The starting design was an antibody Fv directed at large ribosomal subunit protein uL16c, and it sat across a basic helix and the loop that follows it. Every structure and binding effect described here was predicted by a model, and none is an experimental finding.

Target sequence: MLSPKRTRFRKQHRGRMKGISYRGNRICFGRYALQALEPAWITSRQIEAGRRAMTRNARRGGKIWVRIFPDKPVTVRPAETRMGSGKGSPEYWVAVVKPGRILYEISGVAENIARRAVAIAASKMPIRTQFIISG

Starting design: VH: QVHLEESGGGLVKPGGSLRLSCVASGFTDDIYVYSWIRQAPGKGLEWLSYIFSDDSDSSNADSMKGRFTISRDNARSSLYLQVHSLRVEDTAVYYCARSNLEESPNPAALDHWGQGTLVTVSS VL: QSALTQPPSASGTPGQRVTISCSGSSSSIGVKYIHWYQQLPGTAPKLLIYSDNKRPSGVPDRFSGSRSGTSASLAISGLRSEDEADYYCAARDTSDYLNVFGTGTKVTVL

Structure prediction before any mutation:
Amino acid sequence: MLSPKRTRFRKQHRGRMKGISYRGNRICFGRYALQALEPAWITSRQIEAGRRAMTRNARRGGKIWVRIFPDKPVTVRPAETRMGSGKGSPEYWVAVVKPGRILYEISGVAENIARRAVAIAASKMPIRTQFIISG
Amino acid sequence: QVHLEESGGGLVKPGGSLRLSCVASGFTDDIYVYSWIRQAPGKGLEWLSYIFSDDSDSSNADSMKGRFTISRDNARSSLYLQVHSLRVEDTAVYYCARSNLEESPNPAALDHWGQGTLVTVSS
Amino acid sequence: QSALTQPPSASGTPGQRVTISCSGSSSSIGVKYIHWYQQLPGTAPKLLIYSDNKRPSGVPDRFSGSRSGTSASLAISGLRSEDEADYYCAARDTSDYLNVFGTGTKVTVL
């Protein structure tokens, strides 16, 4: 889906929700994770490739969390005529990632399976990453 | 022993099509990334496309989009590159190569290469 | 066009140390591992160095790699006549491509 199925935007709160990491640099859900070591714009295609790789290689026993969302539109060429102050249609979407950001989490599998699944997902990323364990 | 062998090159007229094949021996359960790379006479290396051995991802270089299609057949341990609308500037040696992601998560570390197959595009 | 620039040539006499640079932007070299390939005349390329400074099995230790910021180097110590070849650096692109090759360096042994 190149655009949201329906309203994408959730209500923005001035205060942050209790118990949720505001920077996304800590493991919150799983036992194991893939963590970014470098800044990047990670495209929705790259995120999906990593997700599929983890799902395929975690087999039916694992639970996977995708911790980044491609919420930034990238416009390659504006439409010839734009109404009002709008931009052209987005060509693709990216997640803005800073060093330390958790990209994926996994649980419900043995460590060796998690390392394999995370390594394949890492191979889809445009930046250096590392495997980390909660704790 | 890992061995990659390309075939399917030859002489073709501009606008023609070819299907290049690469047969891999020594196939294991490991996850590999297979790539097609070409080298025009007297020129450097150009990466064309890749595909993961678990079918989780594939892509082509922007300059080749719409003309090249990569695919593979696990049962036959084979990799294919379908090339359409060939131009004289597509004349090159075409290599298949791979990386083993079980040894490191570096798809650009191509540790095995075939010997290449020559494609000549000429009127 | 390549985002990784190498000198077109380098030369040395047997026994000398030759270095080859590979330069790019901070978005290419500064955030990516650099790999090096050797291509002997008339043959397919061969992986020589991966992940900046690691040697695959079978590559002599006289080949070494290093990286500092947006520049990487391949060094050949104890140069031999069989080292006469083309050398390419490579890195992952920030796009969906797996490899961007450097422009290549022809090493001549005098």

Numbering is sequential along each chain. Binder residues are marked HC (heavy chain) or LC (light chain), and unmarked residues belong to the target.

HC I31, F52, L101 and P107 covered the helix around I120, S123 and K124. HC E102 formed a salt bridge with R116, while HC D54 and S56 hydrogen-bonded to N57 and K124, respectively. On the loop, R128 lay against LC Y33 and paired with LC D52. This design was the first baseline, the best design so far against which each step was judged.

The first step swapped V to L at LC position 31 and D to S at LC position 96. The old residues only grazed E38 and R45, respectively. Predicted binding was weaker. The variant had no reliable pose, leaving the cause unclear.

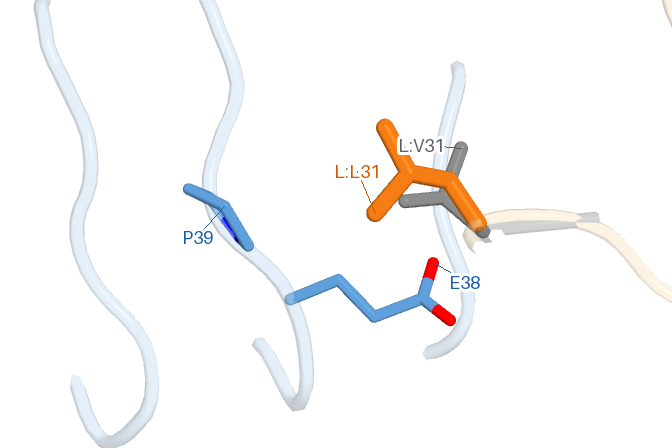
LC V to L at position 31 near E38 and P39, with the old side chain gray, the new one orange and target residues blue. Throughout, dashed lines are the polar contacts of just the one model drawn; the text follows the consensus of the predictions, so the two can differ.

Step 2 swapped V to F at LC position 31, beside E38, and repeated D to S at LC position 96, beside R45. The calculation disfavored the pair, and again the pose was uncertain. Losing an acid near R45 could explain both results, but so could crowding at LC position 31.

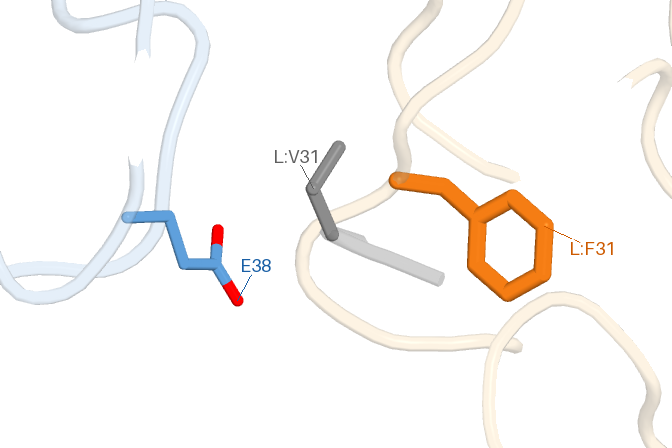
LC V to F at position 31 near E38, with the variant laid onto the earlier pose.

Step 3 combined D to N at HC position 55, which brushed R56, with Y to L at LC position 33, which rested against R128. This was a poorer predicted binder, with no dependable pose. Aromatic rings stack well on arginine, so losing one may have mattered, although the swaps were not separated.

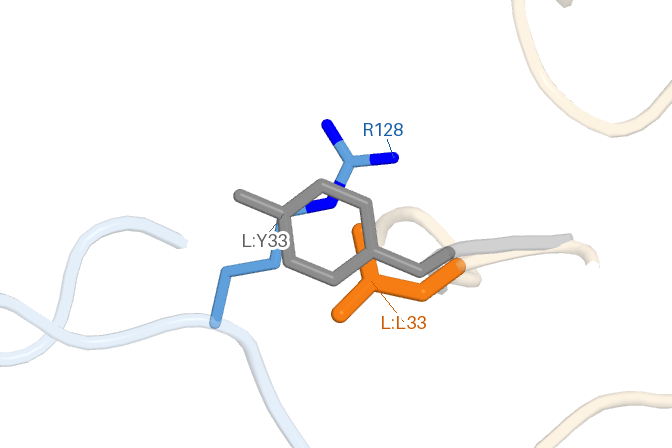
LC Y to L at position 33 beside R128, with the variant laid onto the earlier pose.

Step 4 swapped D to E at HC position 54, the hydrogen-bond partner of N57. The change was predicted to be neutral and was not kept. The longer acid lay against R56 instead. HC D55 gained a salt bridge to K124 and other packing appeared, while HC S56 lost its bond to K124, so gains and losses may have canceled.

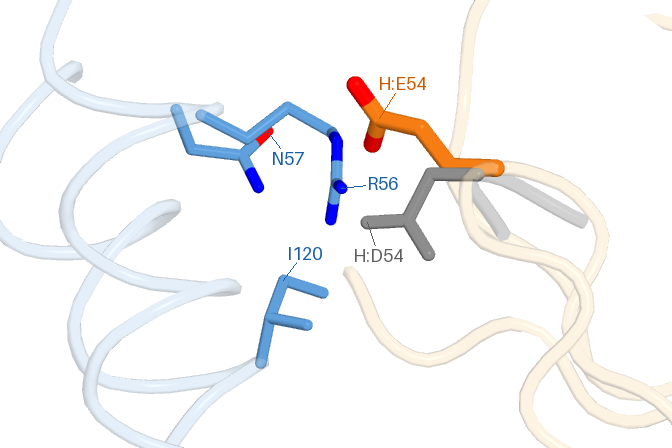
HC D to E at position 54 with R56, N57 and I120.

Step 5 swapped D to E at HC position 57, which leaned on K124, and T to Y at LC position 94, which skimmed Q46 and P126. Predicted binding was much stronger, and this became the baseline. HC E57 formed a salt bridge with K124. LC Y94 hydrogen-bonded to Q46 through its backbone and spread over K124, M125 and P126, while LC K32 gained a bond to the M125 backbone. The acid's extra reach and the ring's broad surface could both have contributed.

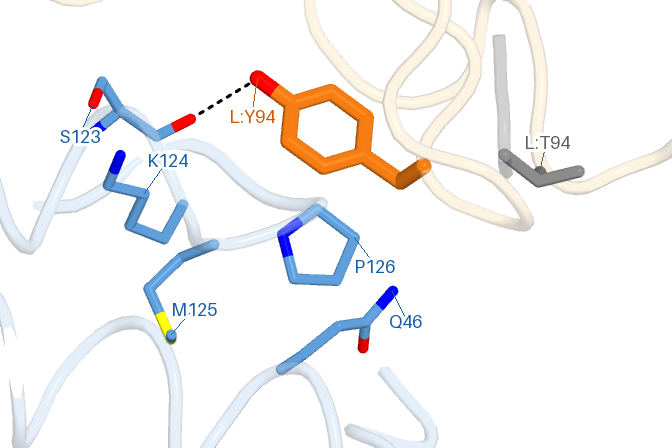
LC T to Y at position 94 with Q46 and S123 through P126, with the old binder laid onto the new pose.

On this baseline, step 6 revisited D to E at HC position 54, still bonded to N57. This time it was predicted to be deleterious. HC E54 made only glancing contact with R56, N57 and R116, although HC D55 again paired with K124. Glutamate had lost the N57 bond in both backgrounds, and here it lacked the packing on R56 that may have compensated before.

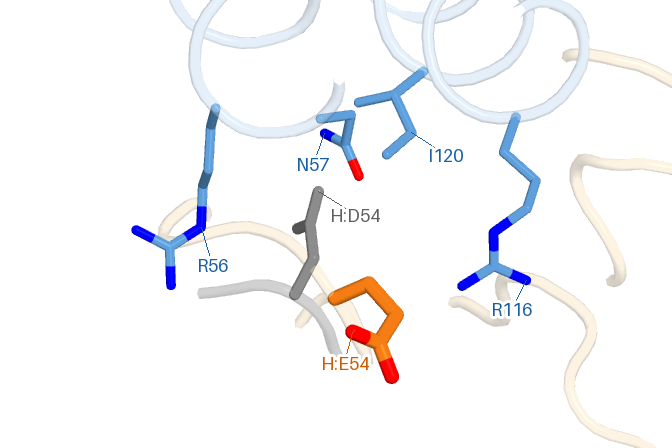
HC D to E at position 54 among R56, N57, R116 and I120.

Step 7 swapped Y to N at LC position 97, where the tyrosine lay against A49 and K124 and hydrogen-bonded to the K124 backbone. The swap was predicted to destabilize the complex. Asparagine held no lasting contact, LC R92 lost its bond to the S123 backbone, and HC F52 came off I120. The large ring probably supported neighboring contacts as well as its own.

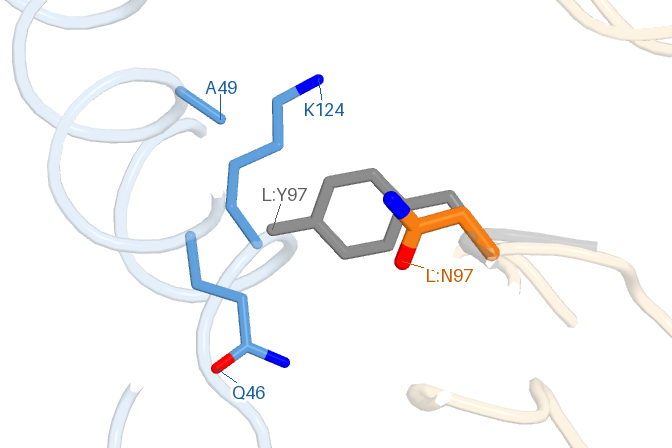
LC Y to N at position 97 with Q46, A49 and K124.

Step 8 paired that same Y to N at LC position 97 with S to R at HC position 56, changing two hydrogen-bond partners of K124. The calculation strongly disfavored the combination. HC R56 found no steady partner, and LC N97 merely brushed R45. The larger drop than in step 7 suggests that the arginine added a cost, plausibly by replacing a hydrogen bond with a positive charge near lysine.

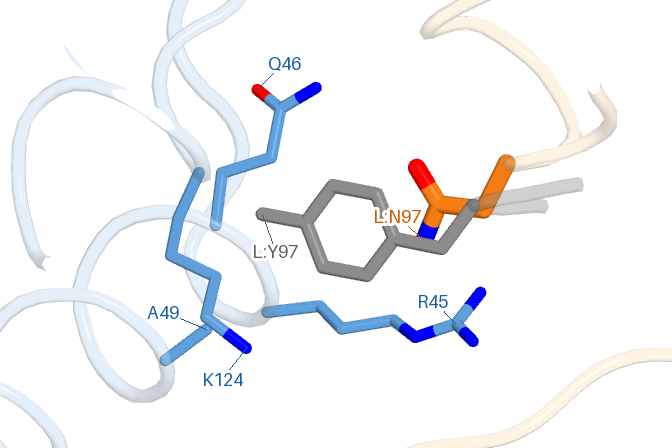
LC Y to N at position 97 with R45, Q46, A49 and K124.

Step 9 swapped Y to T at LC position 94 and Y to F at LC position 97, the rings covering K124 through P126 and A49 with K124, respectively. Predicted binding was essentially unchanged, and the baseline stayed. LC T94 bonded to Q46 and still touched K124 and M125. LC F97 lost the backbone bond but lay across R45, Q46, A49 and K124, so wider packing may have offset the losses.

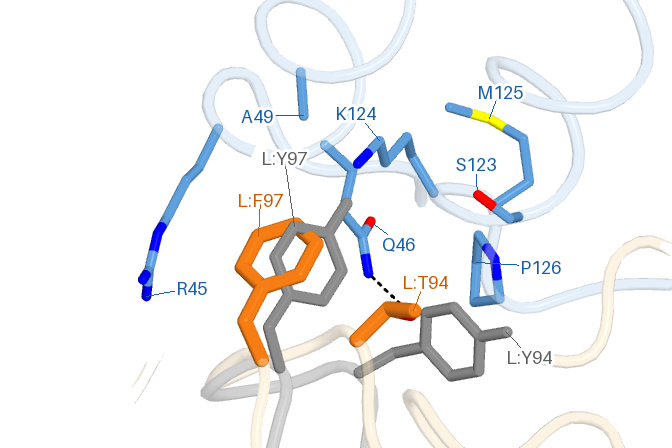
LC Y to T at position 94 and Y to F at position 97 with R45, Q46, A49 and S123 through P126.

Step 10 swapped D to P at HC position 54, the partner of N57, and D to R at HC position 55, at the edge of R56. The result was a far poorer predicted binder without a trustworthy pose. Proline could have distorted the loop, and exchanging two acids for a net positive charge probably suited this basic surface badly.

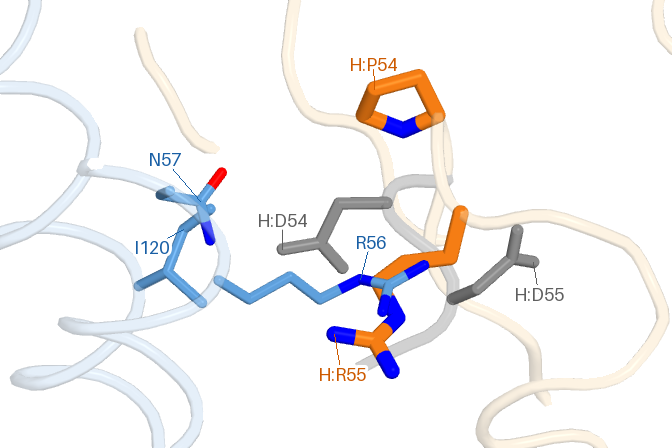
HC D to P at position 54 and D to R at position 55 near R56, N57 and I120, with the variant laid onto the earlier pose.

Step 11 swapped F to P at HC position 52, which covered I120 and K124, and D to Y at HC position 55, near R56. Predicted binding was much weaker. HC P52 scarcely reached K124, HC Y55 made no lasting contact, and the bonds from HC D54 to N57 and LC R92 to S123 disappeared. Losing the central ring and reshaping its loop was a likely cause, though neither swap was tested alone.

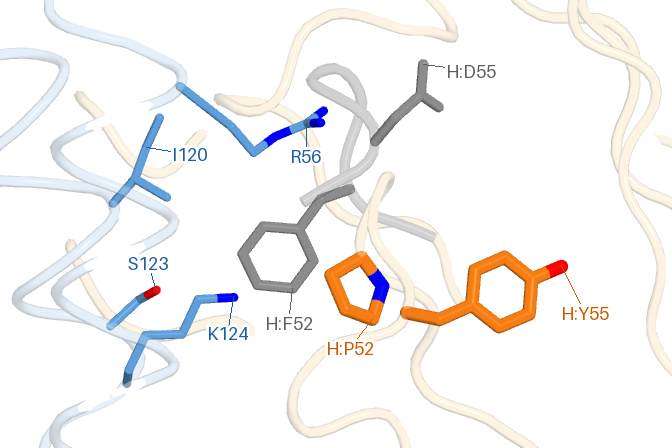
HC F to P at position 52 and D to Y at position 55 with R56, I120, S123 and K124.

Step 12 swapped G to E at LC position 30, which had no steady contact with the target. It was predicted to be beneficial and joined the baseline. LC E30 only grazed Q46 and P126, too little to explain the gain. General attraction to the basic target or a less flexible loop might have been responsible.

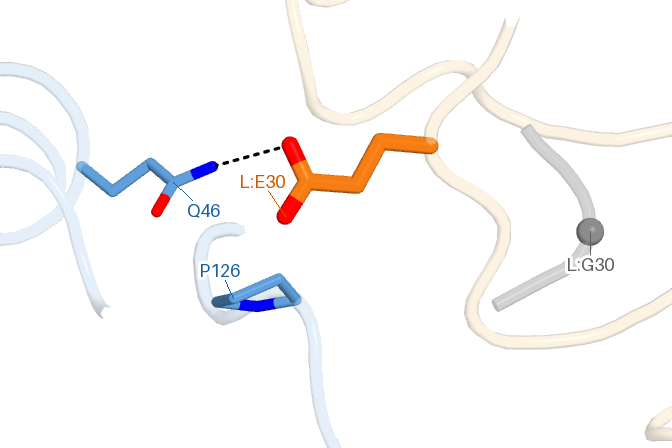
LC G to E at position 30 near Q46 and P126, with the old binder laid onto the new pose.

Step 13 swapped P to H at HC position 107, which rested on S123, and R to L at LC position 92, which bonded to the S123 backbone but sat near the like charge of K124. The pair was predicted to be strongly deleterious, and no reliable pose emerged. Any relief of repulsion was perhaps outweighed by disturbing both contacts with S123.

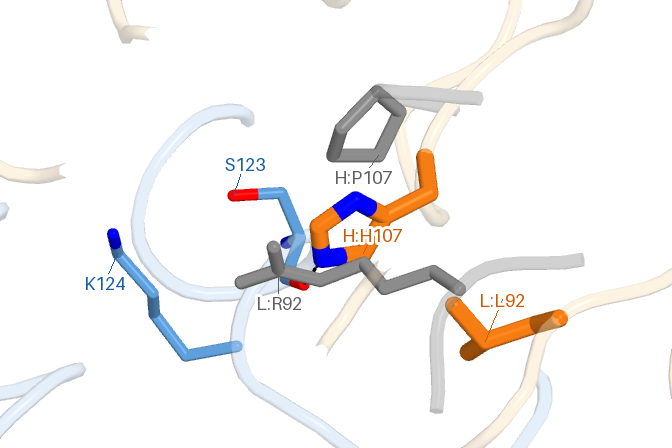
LC R to L at position 92 and HC P to H at position 107 beside S123 and K124.

Step 14 made the single swap Y to T at LC position 94. The tyrosine now bonded to the S123 backbone as well as to Q46, and covered K124 through P126. The swap was predicted to destabilize the complex greatly. Threonine kept only its backbone bond to Q46 and its contact with P126, and HC F52 left I120. The ring's reach therefore seemed important here. The milder result in step 9 came with LC F97 and without LC E30, so the cost apparently depended on context.

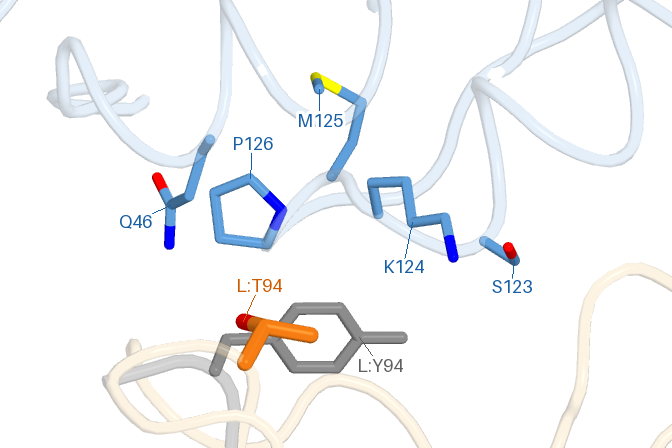
LC Y to T at position 94 with Q46 and S123 through P126.

Step 15 repeated Y to T at LC position 94, over the same loop, with Y to F at LC position 33, beside R128. This too was strongly disfavored by the calculation. LC F33 spread across P126, I127 and R128, but LC T94 again missed S123 through M125. The extra packing evidently could not replace what the LC Y94 ring had provided.

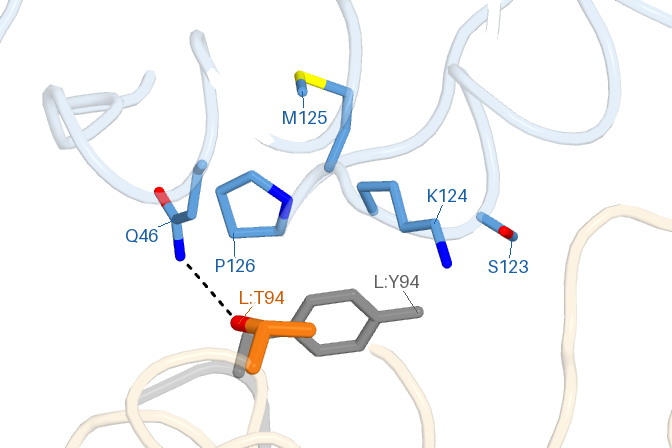
LC Y to T at position 94 in the double variant, with Q46 and S123 through P126.

Step 16 swapped S to I at HC position 56, bonded to K124, and K to N at LC position 32, which bonded to the backbones of A122 and M125 and lay along P126 and I127. Predicted binding was far weaker, and the pose was uncertain. Isoleucine has no hydroxyl and asparagine lacks lysine's reach, so either could have broken hydrogen bonds.

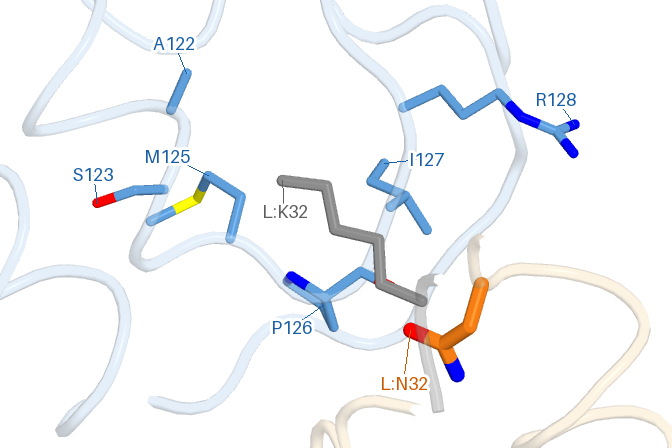
LC K to N at position 32 with A122, S123 and M125 through R128.

Step 17 swapped D to W at HC position 55, which lightly touched R56. The calculation showed no real preference, and the swap was not kept. Tryptophan also just brushed R56. This suggests a tolerant, peripheral position, and makes the accompanying swaps the likelier causes in steps 3, 10 and 11.

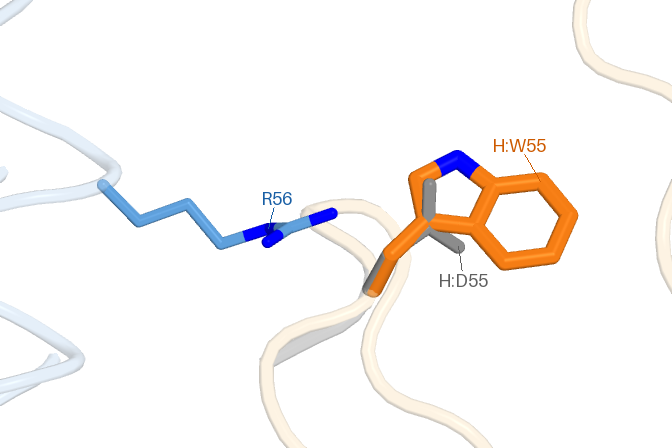
HC D to W at position 55 beside R56.

The best design was the baseline from step 12, carrying D to E at HC position 57, T to Y at LC position 94 and G to E at LC position 30. It was a far better predicted binder than the start, with a confidently modelled interface.

Final design: VH: QVHLEESGGGLVKPGGSLRLSCVASGFTDDIYVYSWIRQAPGKGLEWLSYIFSDDSESSNADSMKGRFTISRDNARSSLYLQVHSLRVEDTAVYYCARSNLEESPNPAALDHWGQGTLVTVSS VL: QSALTQPPSASGTPGQRVTISCSGSSSSIEVKYIHWYQQLPGTAPKLLIYSDNKRPSGVPDRFSGSRSGTSASLAISGLRSEDEADYYCAARDYSDYLNVFGTGTKVTVL

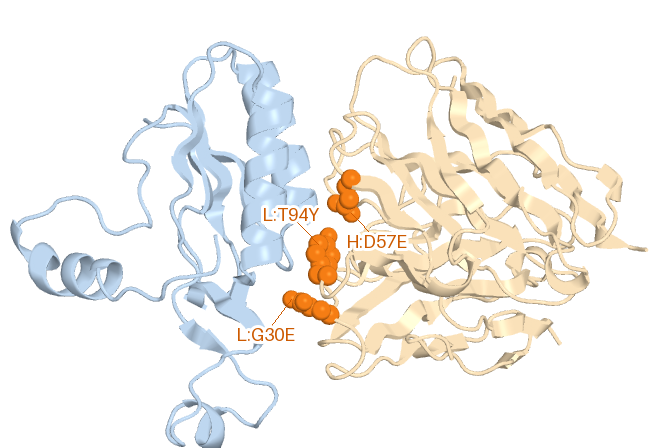
The final complex, with the target pale blue, the binder pale orange and side chains that differ from the start as orange spheres.

For this target, the predictions favored a close fit around K124 and its neighbors, with aromatic rings at HC position 52 and LC positions 94 and 97, a small hydroxyl at HC position 56 and glutamate at HC position 57. They favored aspartate at HC position 54 for N57 and glutamate at LC position 30 on the rim. The best model also used HC E102 against R116, HC I31 and L101 over I120, and LC Y33 against R128. Positive residues had a place where they reached the target backbone, as LC K32 and R92 did, though these were changed only in pairs. The calculations generally disfavored shrinking the interface rings, and they disfavored every variant that put proline or arginine into HC positions 52 through 56.